Side-chain replacements in a nanobody against a DUF4258 protein

The target is a DUF4258 domain-containing protein from Candidatus Melainabacteria bacterium.

Target sequence: MDFSSIDFRLHAVQRMYERGITTVDVKEVMKNGKIIEQYLDDKPFPSYLISGFINEKSLHIVVAIDNKTKKAIIITVYEPDPKLWQAGFEKRR

Starting nanobody, numbered sequentially along the chain: QVQLQESGGGLVQAGGSLRLSCKASGITLSRYNSTWYRQAPGKERELVALILDGILTQTVDSVKGRFTISRDNVQNTVYLEMNNLKPEDTAVYYCNARDISTGEDYWGQGTQVTVSS

Predicted starting complex, target first:
């Protein structure tokens, strides 16, 4: 995943506000997290699901990449539900 | 004692501008995330704008390009600059400050904005 800047959609900012997730947290997961799913047919840009951890808390980020401008667009951020995800939060149940 | 005090509301003609202020006392806004909400008569309160980490700003689609949220840490005040106002912007506007680490929040009393056609 190749990008040089990060923008946030309103929905992502609302979830960060509600859950106390900071821009530093998001940037850390973007750098050190793992792409666990790819949605290459998403419009207007392909998107990716990234999984990572902040202080033992699991975080998932849905991000779209505008390959022309190298802009990462954070679509949403959430704590994955263990009822829907296997331990480690990389594979769906 | 924590207090958020909104001001700057009033009556304005469509196409006009207002700047709302939310001055905080008893807390330092730089440690908080801030939002503006509005509530029209008979409607549920709705989000208008957010400022996260003091720098990440977003507005809802209905006001995008017309409203700008900002914060002045020296004045300990959050602003909502409102331009090209429309009658549908008529509402009581509330500011909220939420502690980044604890999630505890505070609300202002609201300020009325009335946009005449």

Every structure and effect described here is predicted, and nothing rests on a binding measurement.

N33D, D53Y and I100L together likely make the nanobody a looser binder than the starting design, by prediction. Binder Asp53, in CDR2, begins hydrogen-bonded to the backbone and side chain of target Thr23, while Asn33 rests against target Tyr17 and Ile100 grazes target Gly20 and Thr22. The mutant has no reliable pose, but a bulky tyrosine probably cannot reproduce the aspartate's close polar fit.

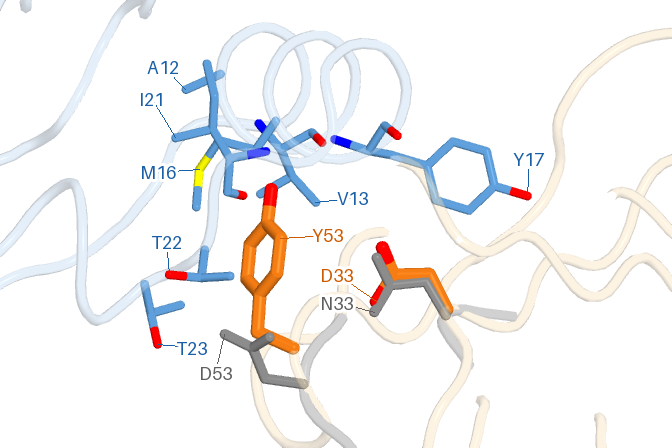
D53Y and N33D are overlaid on the earlier pose, with old side chains gray, new ones orange, and target residues, including Tyr17 and Thr23, blue. In every panel, a dashed line is a polar contact in that particular model; the text goes by what most predictions agree on, which may be fewer bonds.

The S34L, D53Y, L56M mutant seems, as modelled, to bind less strongly than the starting design. Besides Asp53, it replaces Leu56, which lies against target Phe8, Val13 and Thr23, and Ser34, at the fringe of target Tyr17. Its placement is uncertain, and losing the aspartate is again only one possible cause.

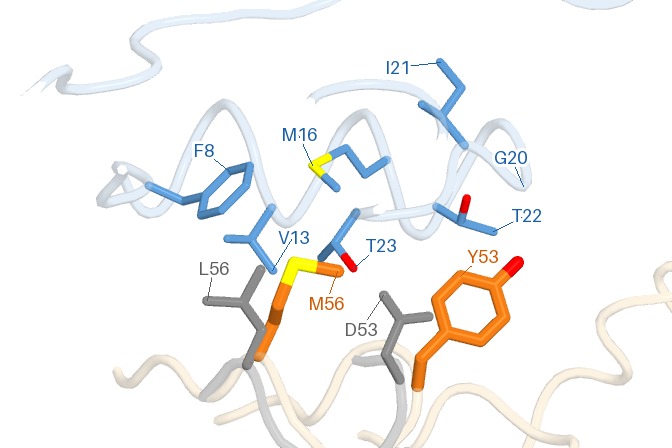
D53Y and L56M are superimposed on the earlier pose near target Phe8, Val13 and Thr23.

At first look, D53T with L56M seems to hurt predicted binding. No dependable complex emerges, even with a small polar residue at 53. Threonine may be unable to accept the same hydrogen bonds from target Thr23, though the flexible methionine could also be responsible. The starting sequence remains the working design.

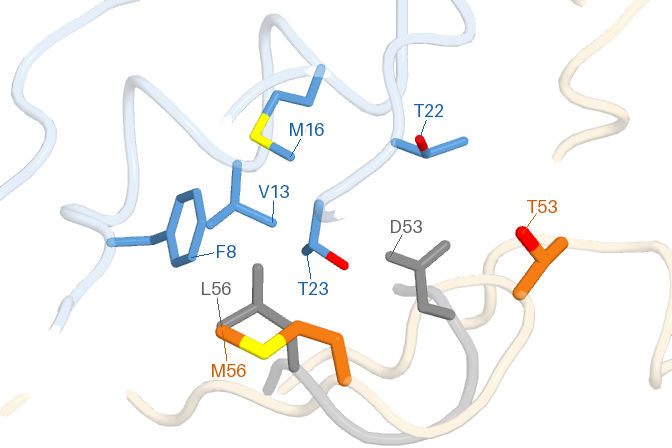
L56M and D53T appear beside target Phe8, Val13, Met16 and Thr23.

S34A and L56F are predicted to loosen binding relative to the working design. Asp53 is intact this time, yet the nanobody still cannot be placed with confidence. An aromatic ring may be too large for the spot Leu56 occupies against target Phe8, Val13 and Thr23, but its effect is not separated from the alanine's.

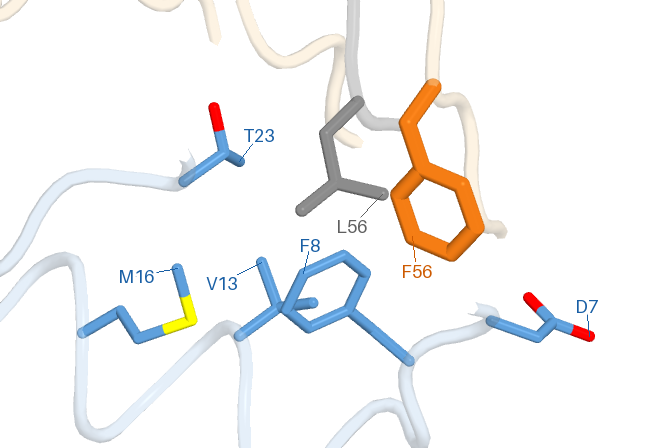
L56F is shown with target Phe8, Val13, Met16 and Thr23.

With I55V and Q58S, the modelled nanobody seems to bind more strongly than the working design. Neither residue at 55 makes a steady target contact. Gln58 hydrogen-bonds to the backbone of target Phe8 and touches target Leu10 and Val13; serine gives up the bond and keeps the packing. A shorter side chain may be cheaper to hold in place, although the contacts do not explain the gain. Both replacements are carried forward.

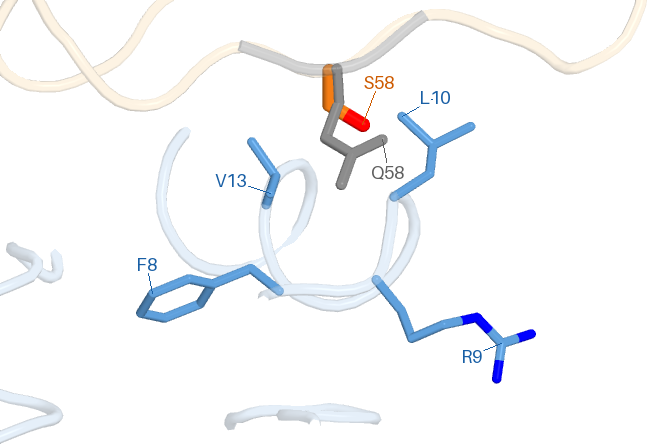
Q58S is shown beside target Phe8, Arg9, Leu10 and Val13.

A quick reading of V55I, D99R and G103L is that they help predicted binding. Position 55 returns to isoleucine, and neither it nor position 99 steadily touches the target before or after. In CDR3, Leu103 now leans on target Arg19, where glycine made no lasting contact. Leucine can cover the aliphatic stem of an arginine, making this a plausible, though not isolated, source of the gain. This mutant becomes the working design.

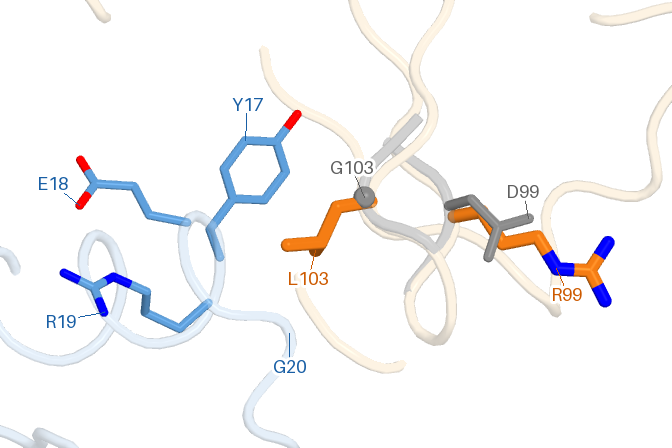
G103L and D99R are drawn with target Tyr17, Glu18, Arg19 and Gly20.

L50V plus R98W is expected to make a much looser binder than the working design. Binder Leu50 and Arg98 both press against target Tyr17, and Leu50 also meets target Val13. With no trustworthy pose, I can only infer that shortening one neighbor and making the other bulkier spoils the fit around the tyrosine.

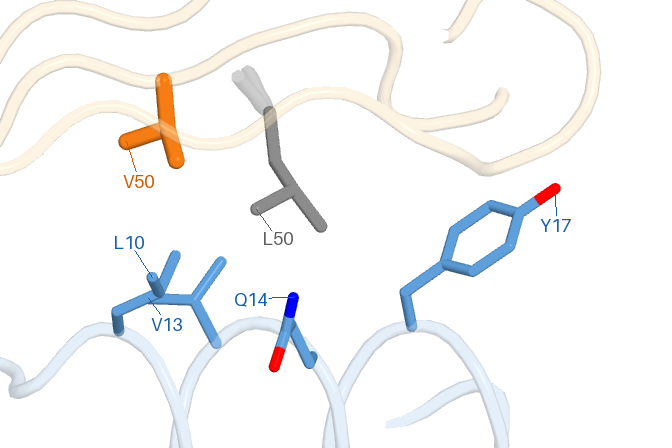
L50V appears with target Leu10, Val13, Gln14 and Tyr17.

It seems from the prediction that the S34I, L103D mutant binds far less strongly than the working design. Aspartate might look a natural partner for target Arg19, but it removes the nonpolar surface that Leu103 lays against that residue. Branched isoleucine could also disturb the nanobody around Ser34. The new contacts are unresolved, so both readings stay open.

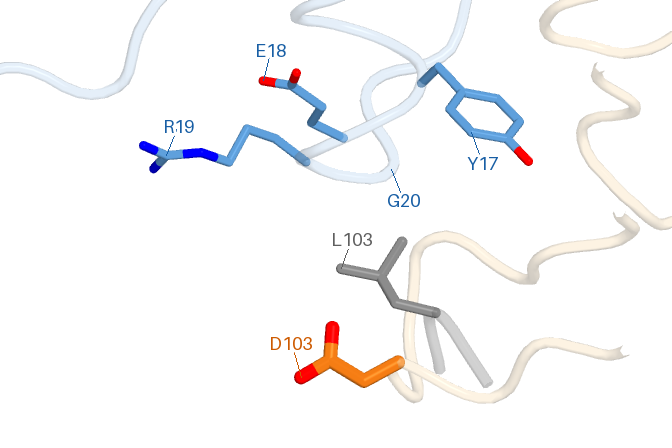
L103D is laid onto the earlier pose near target Glu18 and Arg19.

On first inspection, L52I with L56Y seems to hurt computed binding badly. The original leucines share a largely hydrophobic patch, Leu52 covering target Val13, Met16 and Tyr17, and Leu56 reaching target Phe8, Val13 and Thr23. The mutant finds no convincing pose, which suggests that shape matters here as well as hydrophobicity.

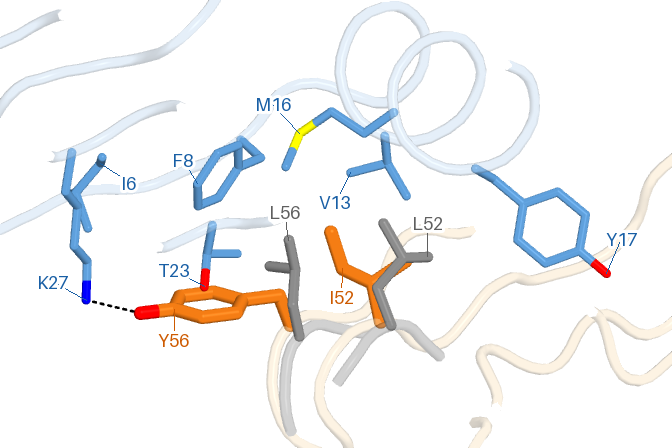
L56Y and L52I are shown among target Phe8, Val13, Met16, Tyr17 and Thr23.

L52G and I100V likely leave the modelled nanobody a far looser binder than the working design. Glycine removes the whole side chain that meets target Val13, Met16 and Tyr17, whereas valine only trims a residue that skims target Gly20 and Thr22. I suspect the glycine, though there is no reliable structure to check.

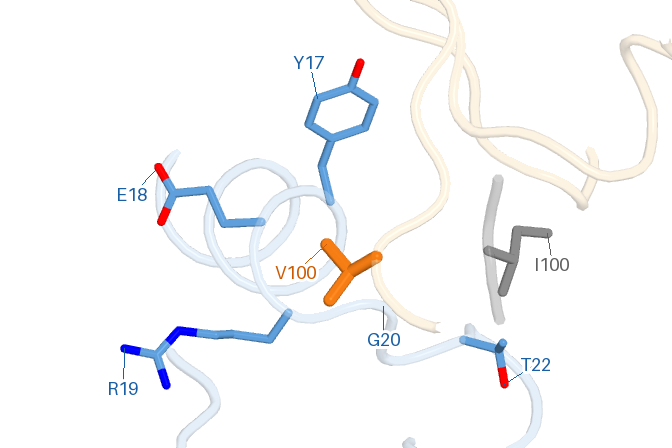
I100V is overlaid on the earlier pose beside target Gly20 and Thr22.

The T57R, S58I, I100R mutant appears, by computation, to bind less strongly than the working design. Position 57 still has no steady contact, Ile58 meets target Leu10 and Val13 as serine does, and Arg100 remains marginal at target Gly20 and Thr22. Elsewhere, binder Asp53 picks up target Thr22, while binder Leu50 loses target Tyr17. That loss, or the added positive charge, may account for the decline.

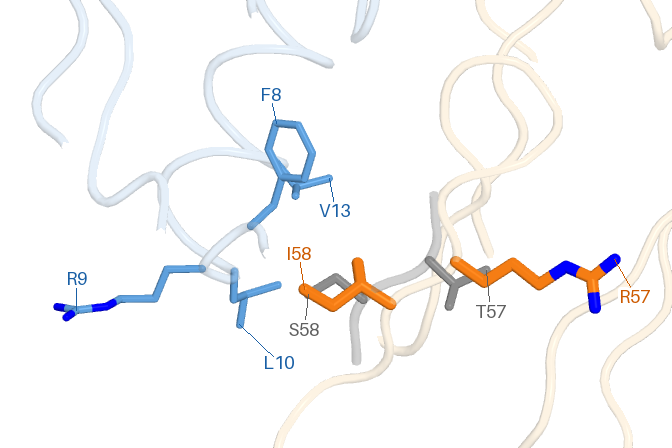
S58I and T57R appear with target Phe8, Arg9, Leu10 and Val13.

In brief, I100L with L103N seems very damaging to predicted binding. The first is a conservative swap at the rim, while the second puts a polar amide where leucine lies on target Arg19. The pose is undetermined, but the result resembles that of the Asp103 mutant and fits a preference for nonpolar packing there.

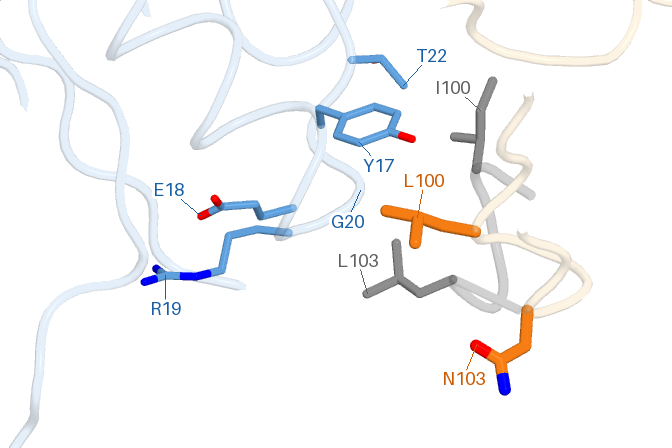
I100L and L103N are drawn beside target Arg19, Gly20 and Thr22.

S34F and L50F are predicted to make the nanobody much looser in its binding than the working design. Phe50 keeps the leucine's contacts with target Val13 and Tyr17 and adds target Leu10 and Gln14. Binder Asp53 gains target Thr22, and binder Leu56 gains target Met16. Against that, position 34 loses its faint touch on target Tyr17, and binder Ser58 leaves target Leu10. The rings may strain the fit; a broader footprint need not be a better one.

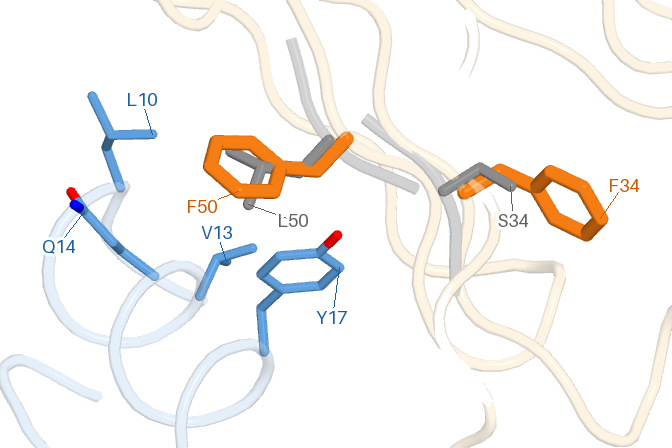
L50F and S34F are shown with target Leu10, Val13, Gln14 and Tyr17.

The L50F, L103I mutant seems to bind far less strongly than the working design in the model, and has no settled pose. Phe50 is common to this mutant and the previous one, hinting that leucine better suits the space by target Val13 and Tyr17. Isoleucine, branching nearer the backbone, may also fit target Arg19 less well.

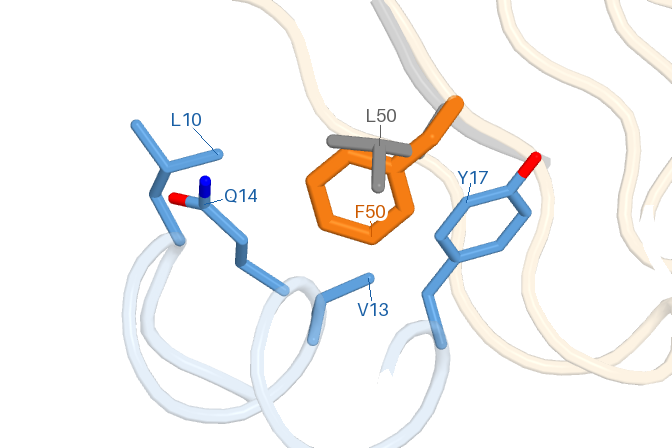
L50F is superimposed on the earlier pose near target Val13 and Tyr17.

At a glance, N33S, R98Y and L103I seem to cost a great deal of predicted binding. Binder Asn33 and Arg98 both line the site for target Tyr17, so replacing them may dismantle it, while the contact with target Arg19 is altered too. Without a credible pose, the contributions cannot be told apart.

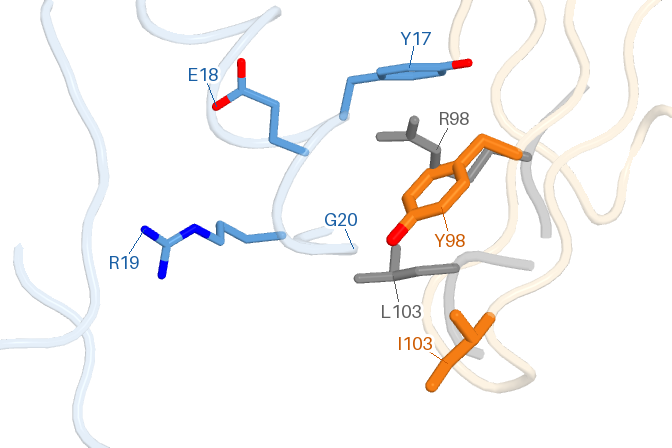
R98Y and L103I are laid onto the earlier pose by target Tyr17, Glu18 and Arg19.

R31D with I100V is expected to give a tighter binder than the working design. Position 31, in CDR1, has no steady target contact in either form, and Val100 grazes target Gly20 and Thr22 just as isoleucine does. The contacts offer no explanation, though the charge reversal could act at a distance. Both replacements are kept, and valine's acceptance here points further toward Gly52 as the trouble in the earlier pairing.

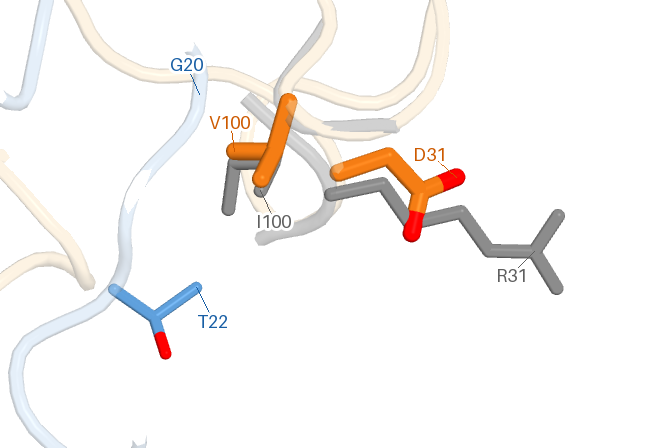
I100V and R31D appear with target Gly20 and Thr22.

The L52W, S58L, A97D mutant seems, as computed, to bind far less strongly than the working design, and cannot be reliably positioned. Tryptophan may overfill the place of Leu52 against target Val13, Met16 and Tyr17. Leu58 also adds bulk beside target Leu10, and Asp97 brings a charge to a position that only brushes target Tyr17. Any of these could contribute.

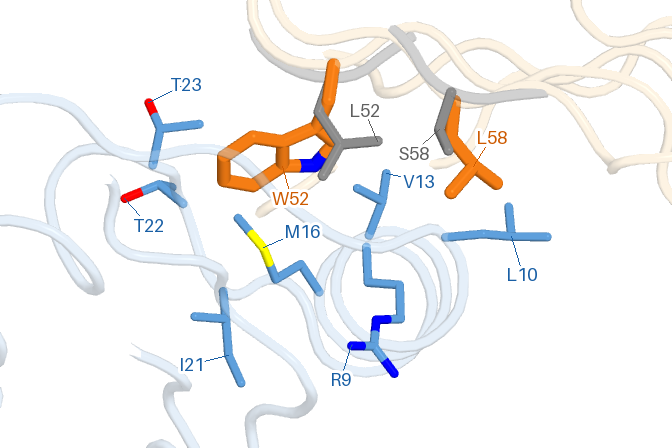
L52W and S58L are shown with target Leu10, Val13, Met16 and Thr23.

The best design overall carries R31D, Q58S, D99R, I100V and G103L. It is predicted to bind far better than the starting nanobody, with moderate confidence in the modelled interface.

Final sequence: QVQLQESGGGLVQAGGSLRLSCKASGITLSDYNSTWYRQAPGKERELVALILDGILTSTVDSVKGRFTISRDNVQNTVYLEMNNLKPEDTAVYYCNARRVSTLEDYWGQGTQVTVSS

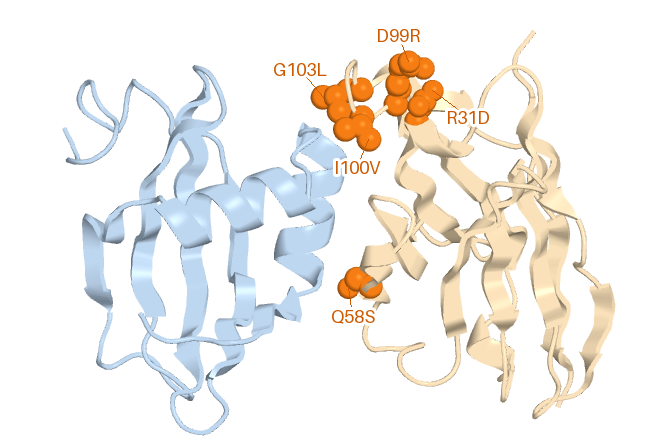
The final complex is shown with the target pale blue, the binder pale orange, and side chains that differ from the start as orange spheres.

The predictions favor a binder that fits closely around target Tyr17 and covers the helical face beside it. Binder Thr35 and Asn96 hydrogen-bond to that tyrosine, while Asn33, Thr35, Leu50, Leu52 and Arg98 pack around it. Leucines at binder positions 50, 52 and 56 suit the nonpolar surface around target Phe8, Val13 and Met16, and Asp53 supplies hydrogen bonds to target Thr23. Framework Leu47 and Val60 meet target Gln14 and Leu10, respectively, although they, like Thr35 and Asn96, are never varied.

At the edges, the favored designs have a small serine at binder position 58 and a leucine at 103, which finally rests against target Glu18 and Arg19. Binder Asp31, Arg99 and Val100 accompany gains without a clear structural reason. The predictions argue against aromatic rings at 50, 52, 56 or 98, shorter side chains at 50 or 52, and replacing Asn33, Ser34, Asp53 or Leu103. Because every mutant combines replacements, each of these single-position preferences remains an inference.